The binder covers a largely helical face of tubulin-specific chaperone A from Oomycota, where nonpolar and charged side chains are both on display. The binder is a 77-residue minibinder with two helices.

Target sequence: MAERQFKIKVGTLRRCVMHWFVVAISTAYTVVFRVKKDLEYYAKEHAAQQDKIAKMRADGKDEHDIRKQEEVLVETETMLPDCQSRLKEAATDVSNFIKAHRDEVESLEIFKEAQELLTAIPTPHQ

Starting binder: DEDEAEEERKEYLKKKKKELESEKSHVKEQIKELEAAEPSSDDPKDNVSLKSPGNFFERLLKSLEKELKRVEKLLKN

Predicted complex (target, then binder):
């Protein structure tokens, strides 16, 4: 009786642990995908903002409007290293979660998708 | 053309804000559920198996809050 109840409790705890690691891997995978897209967007936006400011200066636009646009540029500039850092953190989290439970997750589709995504991530800049 | 580009930027950022708010709400619920699932022991050995997912969700929540503040600042401009 006690041995069987102990085995049932261990099995329940193991399923609970696996559930949370699967949720964490899935969430981290989603974060990597989103941040990668964000990095691409903000990089394009940054270049467009630089071109817009150059045109405004060449056209002699109001200095107040140019300064306002420069504030947008500065905010976009800070997004780039932040996205790169978040991408690195999320990719590391995916890798660590896989390592912690490799034998249990190797057959899951999310494992294959996570491994493929990790190989596609560019090297971070400093 | 420039007005259309600016409207597209604003729409993208508004959509991003909604996405981040939804993700933040979801992560808060995951933290609540994970805390309910944890053993009540203070012994680190007893909690090691769920500590790594818990640390991940807490870091993600802080990251989402920071990201939201930046998106909101971009929307003001």
């Amino acid at each position: 009786m006690a041995e069987r109840q102990f085995k049932i409790k261990v099995g329940t705890l193991r399923r609970c642990v696996m559930h949370w690691f699967v949720v964490a891997i899935s969430t981290a995978y989603t974060v990597v995908f989103r941040v990668k897209k964000d990095l691409e967007y903000y990089a394009k936006e940054h270049a467009a903002q630089q071109d817009k400011i150059a045109k405004m200066r060449a056209d002699g636009k109001d200095e107040h409007d140019i300064r306002k646009q420069e504030e947008v540029l500065v905010e976009t500039e800070t997004m780039l290293p932040d996205c790169q850092s978040r991408l690195k953190e999320a990719a590391t989290d995916v890798s660590n979660f896989i390592k912690a439970h490799r034998d249990e997750v190797e057959s899951l589709e999310i494992f294959k998708e996570a491994q493929e995504l990790l190989t596609a991530i560019p090297t971070p800049h400093q | 053309d420039e007005d259309e580009a600016e409207e597209e930027r604003k729409e993208y950022l508004k959509k991003k804000k909604k996405e981040l708010e939804s993700e933040k709400s979801h992560v808060k619920e995951q933290i609540k559920e994970l805390e309910a699932a944890e053993p009540s022991s203070d012994d680190p050995k007893d909690n090691v198996s769920l500590k790594s997912p818990g640390n991940f969700f807490e870091r993600l929540l802080k990251s989402l809050e920071k990201e939201l503040k930046r998106v909101e600042k971009l929307l003001k401009n």

Every structure and effect described here is computed by a predictive model, and none is measured. Each round is compared with the parent sequence, the best design up to that point. Substituted residues always belong to the binder, and the residues they touch belong to the target.

Which label suits lysine in place of Leu13, threonine in place of Glu19 and leucine in place of Phe56: beneficial, detrimental or neutral? Leu13 and Glu19 graze the target's Tyr42 and Arg34, while Phe56 lies against Ala24, Thr27, Ala28, Asp93 and Phe97. Strongly detrimental, by prediction. The binder docks differently, with Lys13 grazing Glu75, Thr19 making no lasting contact and Leu56 keeping only Phe97. Leucine may be too small to replace the ring.

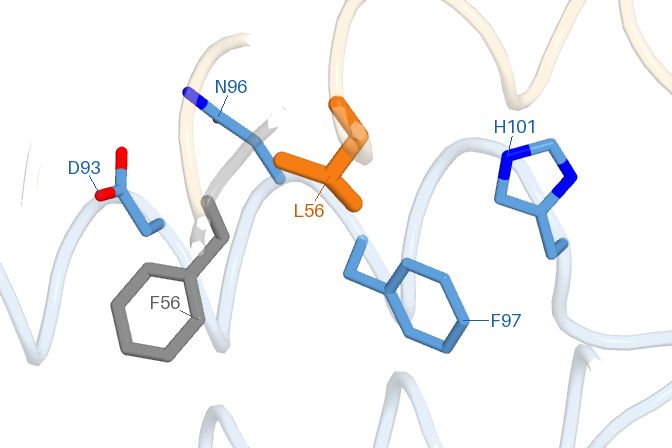
Leucine in place of Phe56 near target Asp93 and Phe97, with the old binder overlaid on the new pose (old side chain gray, new orange, target residues blue). These views use one predicted model apiece and draw its polar contacts as dashes; the text goes by what most predictions agree on, which may be fewer bonds.

Do methionine in place of Ala37 and valine in place of Phe56 impair binding? Ala37, in the binder's loop, brushes the target's Cys16 and Trp20, and Phe56 spans the patch around Ala24 and Phe97. Yes, predicted binding is severely impaired. Met37 settles against Trp20, but Val56 retains only Ala24, which again suggests an underfilled site.

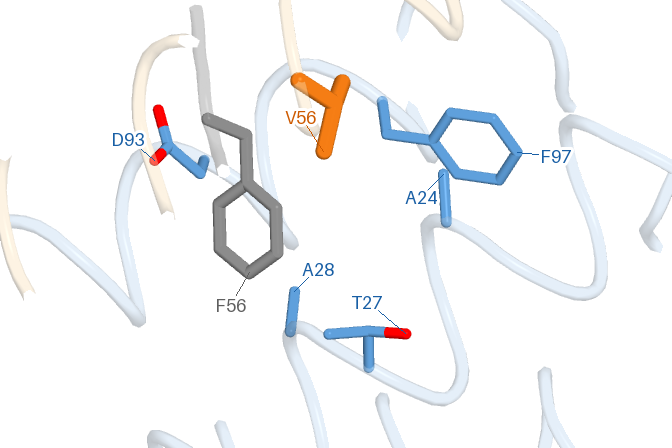
Valine in place of Phe56, with target Ala24, Thr27, Ala28, Asp93 and Phe97.

Do methionine in place of Phe57, proline in place of Glu67 and arginine in place of Lys73 cost anything? Phe57 covers the target's Trp20, Val23, Ala24 and Thr27, while Glu67 and Lys73 form salt bridges with Arg86 and Glu75. Yes, much predicted binding is lost. Met57 lets go of Trp20 and Thr27, and both salt bridges vanish. Proline may also distort the second helix, so several causes are plausible.

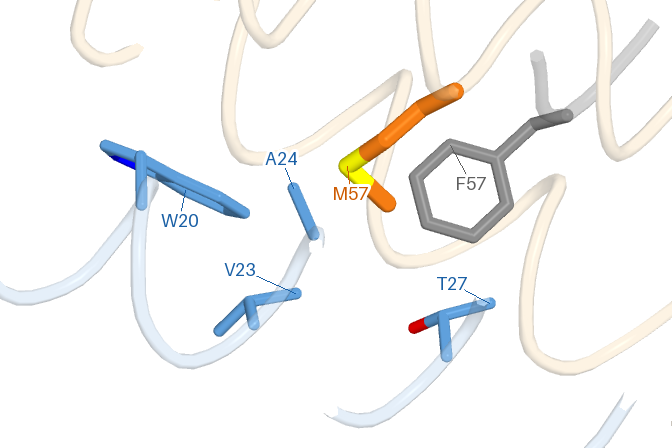
Methionine in place of Phe57, with target Trp20, Val23, Ala24 and Thr27.

Are alanine in place of Tyr12, arginine in place of Glu33 and phenylalanine in place of Arg59 bad news? Tyr12 hydrogen-bonds to the target's Asp38 and rests on Tyr41, Glu33 lies against Trp20, and Arg59 pairs with Asp93. Yes, modelled binding suffers badly. The model cannot place the binder reliably, leaving no contacts to explain the loss.

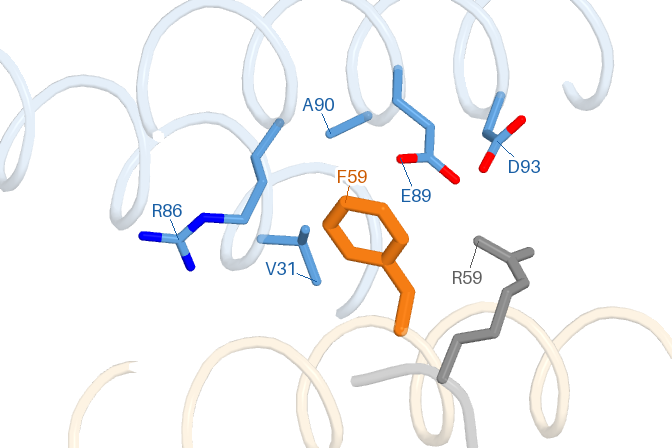
Phenylalanine in place of Arg59, with target Arg86, Glu89 and Asp93.

Does arginine in place of both Ser49 and Phe56 make a better binder? Ser49 touches the target's Val17, and Phe56 occupies its mostly nonpolar patch. No, the prediction is a worse one. Arg49 adds Phe21 and a salt bridge to Glu104. Arg56 pairs with Asp93 and keeps Phe97 but abandons Ala24, Thr27 and Ala28. The new charge pairs apparently cannot repay the lost packing.

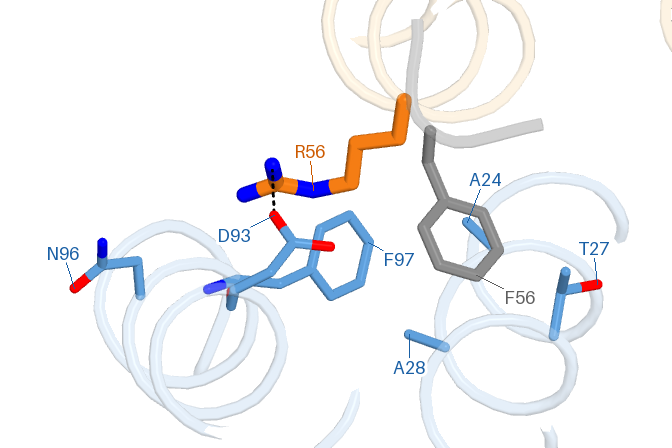
Arginine in place of Phe56, with target Ala24, Ala28, Asp93 and Phe97.

What follows for target engagement from tyrosine in place of Gln30 and serine in place of Lys66? Gln30 leans on the target's Trp20, and Lys66 only skims Arg86. Engagement is predicted to strengthen, and this design becomes the parent sequence. Tyr30 covers Val23 as well as Trp20, while Ser66 remains marginal. An aromatic ring plausibly suits this greasy surface, though removing a positive charge near Arg86 could also help.

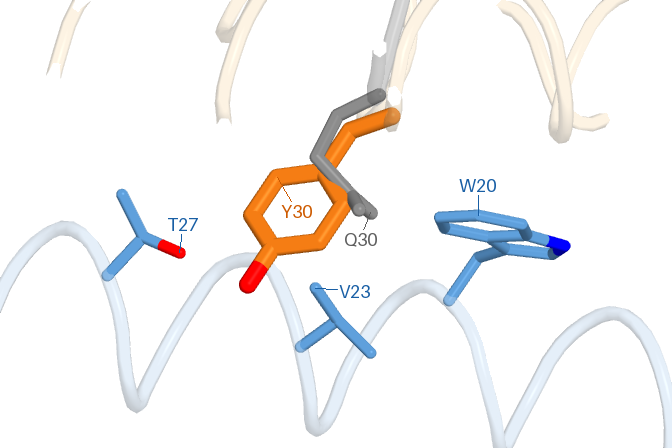
Tyrosine in place of Gln30, with target Trp20, Val23 and Thr27.

Are arginine in place of Pro53 and serine in place of Glu67 beneficial, detrimental or neutral? In the parent sequence, Pro53 touches the target's Trp20, and Glu67 pairs with Arg34 and lies against Arg86. The prediction is heavily detrimental. No trustworthy pose emerges, so one can only speculate that arginine fits poorly among nonpolar residues or that the acid is missed.

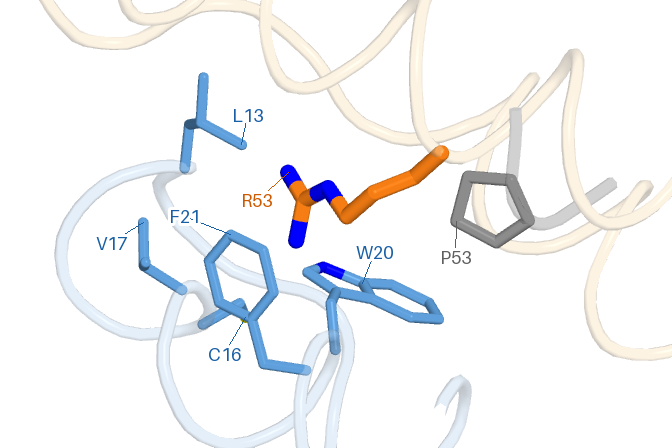
Arginine in place of Pro53, with target Val17, Trp20 and Phe21.

Is binding impaired by glutamine in place of Glu23, tyrosine in place of Ser52 and aspartate in place of Ser63? Glu23 forms a salt bridge with the target's Arg34, Ser52 grazes Phe97, and Ser63 hydrogen-bonds to Arg86. Yes, computed binding is impaired. Tyr52 gains packing with Phe97, and Asp63 pairs with Arg86 but sits near the like-charged Glu89. Gln23 keeps only a hydrogen bond to Arg34. That weaker link or the repulsion may outweigh the gains.

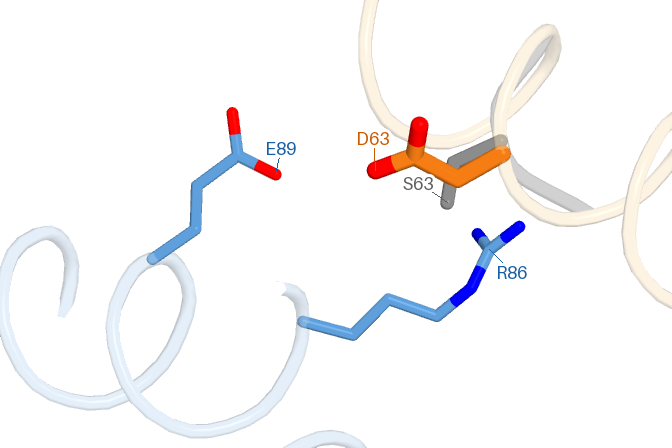
Aspartate in place of Ser63, with target Arg86 and Glu89.

Is there a cost to phenylalanine in place of Tyr12, isoleucine in place of Pro53 and aspartate in place of Glu67? Tyr12 touches the target's Asp38 and Tyr41, Pro53 meets Trp20, and Glu67 pairs with Arg34 but lies near the acidic Asp38. No, predicted binding improves, and all three substitutions enter the parent sequence. In a shifted pose, Phe12 lies against Asp38, Tyr41 and Tyr42, Ile53 nestles among Trp20, Phe21 and Phe97, and Asp67 bridges Arg34 and Arg86. Fuller packing and better charge pairing may share the credit.

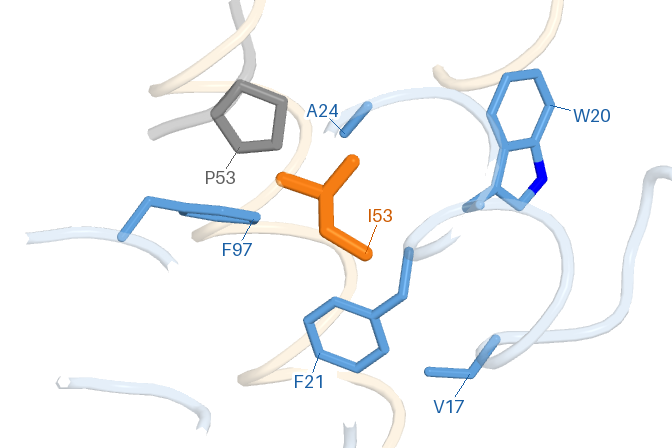
Isoleucine in place of Pro53, with target Trp20, Phe21 and Phe97.

Do glutamate in place of Ser49, proline in place of Leu50 and glutamine in place of Leu64 spell trouble? Ser49 now touches the target's Phe21, Leu50 covers Val17 and Trp20, and Leu64 meets Val31. Yes, modelled binding suffers. Glu49 reaches Val17 and hydrogen-bonds to His101, but Pro50 and Gln64 lose steady contact. Giving up the leucines' nonpolar packing is a likely cause.

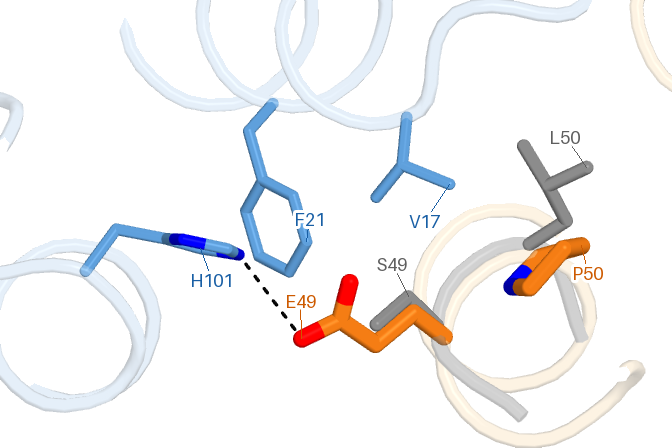
Glutamate in place of Ser49 and proline in place of Leu50 near target Val17, Phe21 and His101, with the old binder overlaid on the new pose.

Do tyrosine in place of Glu23 and arginine in place of Phe56 improve the binder? Glu23 pairs with the target's Arg34, and Phe56 contacts Ala24, Ala28, Asp93, Val94 and Phe97. No, it is predicted to be far worse. Tyr23 trades its salt bridge for a hydrogen bond to Thr27's backbone and contact with Thr30. Arg56 holds only Asp93 and Phe97. Both the missing charge pair and the vacated nonpolar patch probably matter.

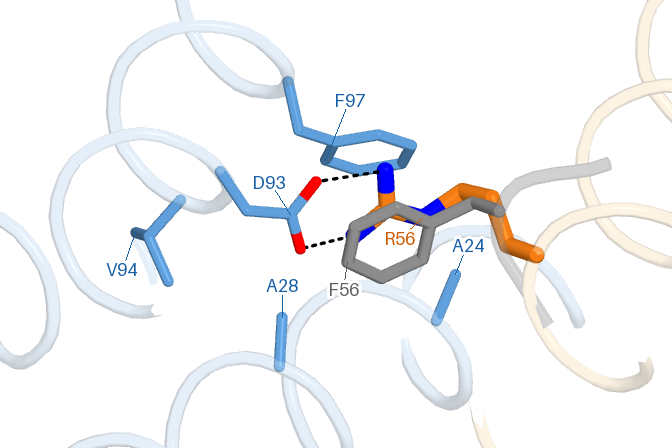
Arginine in place of Phe56, with target Ala24, Ala28, Asp93, Val94 and Phe97.

How does engagement respond to isoleucine in place of Ala5 and serine in place of Lys32? Neither original residue has lasting contact with the target. The model predicts essentially no change, so the parent sequence stays. Ile5 reaches the target's Gln49 and Lys52, while Ser32 remains free. Packing against polar residues at the rim probably offers little.

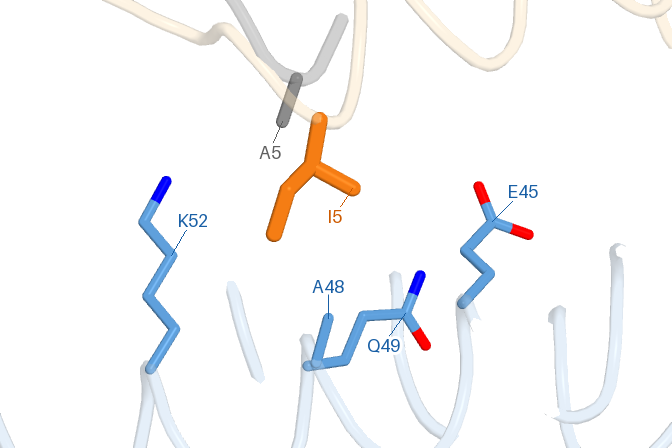
Isoleucine in place of Ala5, with target Gln49 and Lys52.

Would you call isoleucine in place of Ala5 with phenylalanine in place of Leu50 beneficial, detrimental or neutral? Ala5 stands clear of the target, and Leu50 covers its Val17 and Trp20. Neutral, by prediction, and neither is kept. Ile5 touches Lys52, and Phe50 adds Cys16 to the leucine's contacts. Leucine seems to supply enough nonpolar surface already.

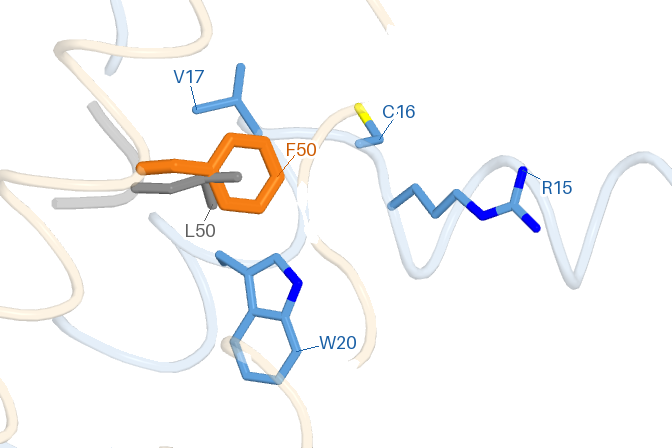
Phenylalanine in place of Leu50, with target Cys16, Val17 and Trp20.

Do valine in place of Phe12, leucine in place of Val27 and asparagine in place of Asp43 weaken binding? Phe12 contacts the target's Asp38, Tyr41 and Tyr42, Val27 skims Thr27, and the loop residue Asp43 has no steady partner. No, predicted binding stays about level, and the parent sequence stands. Val12 keeps only Tyr41, and contacts at the other two positions are unchanged. A ring thus appears dispensable at position 12.

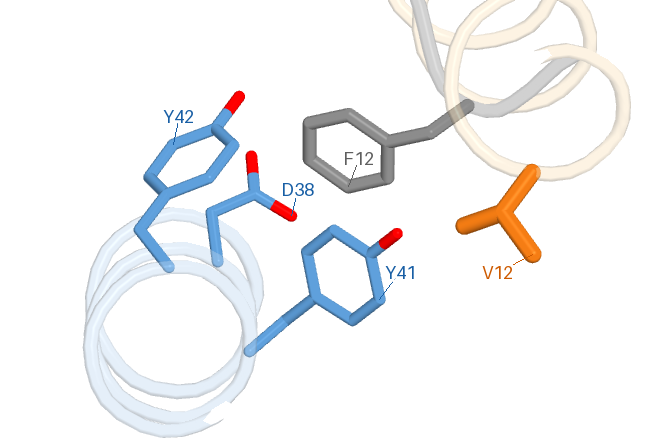
Valine in place of Phe12, with target Asp38, Tyr41 and Tyr42.

Is anything lost with glycine in place of Glu2, valine in place of Leu20 and lysine in place of Ser49? The original residues touch the target's Gln69, Arg34 and Phe21, respectively. No, computed binding holds, though nothing is carried forward. Gly2 makes only glancing contact, Val20 keeps Arg34, and Lys49 adds Val17 and a salt bridge to Glu104. That bridge may be too exposed to count for much, or may offset small losses.

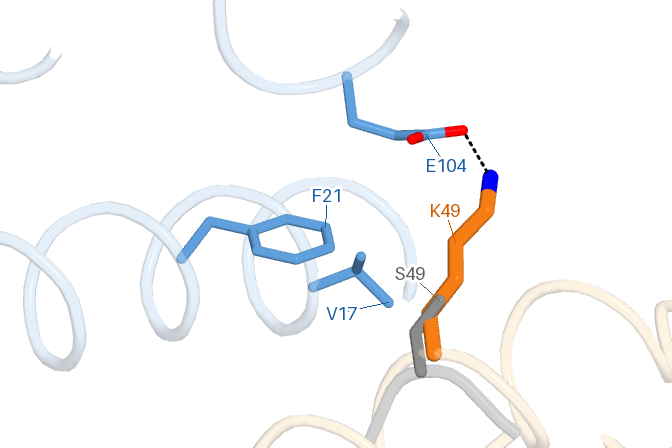
Lysine in place of Ser49, with target Val17, Phe21 and Glu104.

Are tyrosine in place of Lys16, aspartate in place of Glu19 and glutamine in place of Lys45 bad news? Lys16 pairs with the target's Asp38 despite nearby Arg34, Glu19 leans on Arg34, and Lys45 brushes Glu104. Yes, predicted binding drops. Tyr16 hydrogen-bonds to Arg34 and still touches Asp38, Asp19 stays on Arg34, and Gln45 drifts free. The lost salt bridge to Asp38 is the most evident suspect.

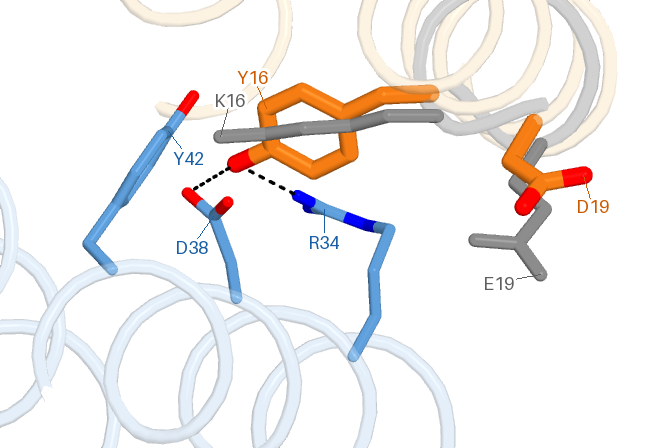
Tyrosine in place of Lys16 and aspartate in place of Glu19, with target Arg34, Asp38 and Tyr42.

Does isoleucine in place of Ala5 with asparagine in place of His26 give a better binder? Neither original residue holds onto the target. No, it is predicted to be much the same and is set aside. Ile5 meets the target's Gln49, Asn26 stays unengaged, and the binder's Arg9 picks up Glu45 and Thr76. These peripheral contacts seem to add little.

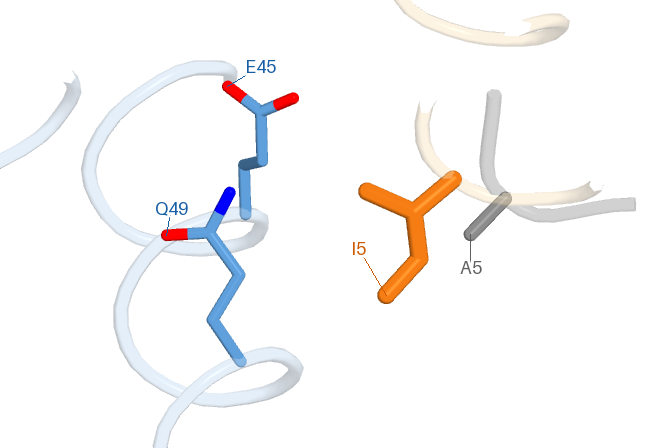
Isoleucine in place of Ala5, with target Glu45 and Gln49.

What should we expect from isoleucine in place of Ala5 and leucine in place of Ala37? In the parent sequence, both alanines lack a steady partner. Probably no change in modelled engagement, so neither is adopted. Ile5 only grazes the target's Lys52, and Leu37 finds no lasting contact, presumably leaving the extra bulk with little to do.

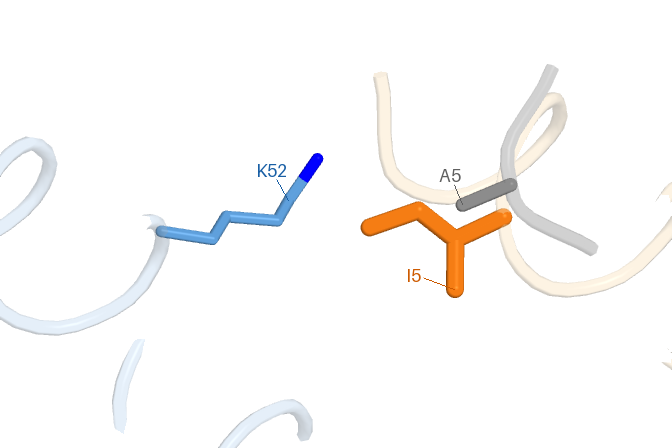
Isoleucine in place of Ala5, with target Lys52.

The best design overall comes from the ninth round and carries Phe12, Tyr30, Ile53, Ser66 and Asp67. It is predicted to bind better than the starting binder, with a confidently modelled interface.

Final binder: DEDEAEEERKEFLKKKKKELESEKSHVKEYIKELEAAEPSSDDPKDNVSLKSIGNFFERLLKSLESDLKRVEKLLKN

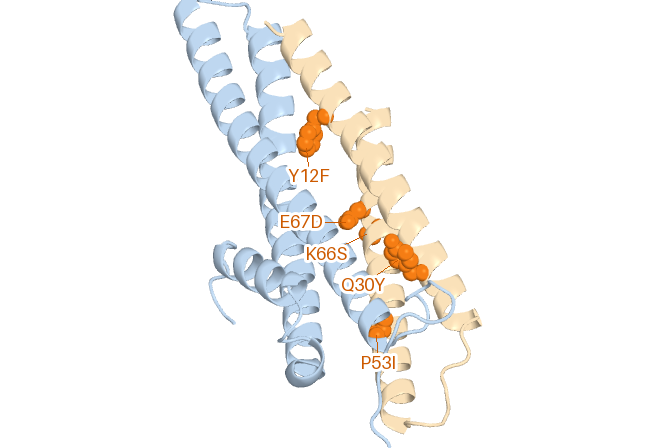
The final complex, with the target pale blue, the binder pale orange and side chains that differ from the start as orange spheres.

The predictions favor generous nonpolar coverage of the target's Val17, Trp20, Phe21, Val23, Ala24, Val31 and Phe97. The binder supplies it with aromatic rings at positions 30, 56 and 57, isoleucine at 53, leucine or phenylalanine at 50, and leucine at 60 and 64. Beside this core, they favor acids at binder positions 23 and 67 for the target's Arg34 and Arg86, lysine at 16 for Asp38, and a hydrophobic side chain at 12 against Tyr41.

Because substitutions always come in groups, individual credit remains an inference. The most consistent warning is against replacing the binder's Phe56 with a smaller or charged residue. Designs with arginine at 53, proline at 50 or 67, or no acid at 23 or 67 also fare worse, while extra bulk at position 5 brings no predicted gain.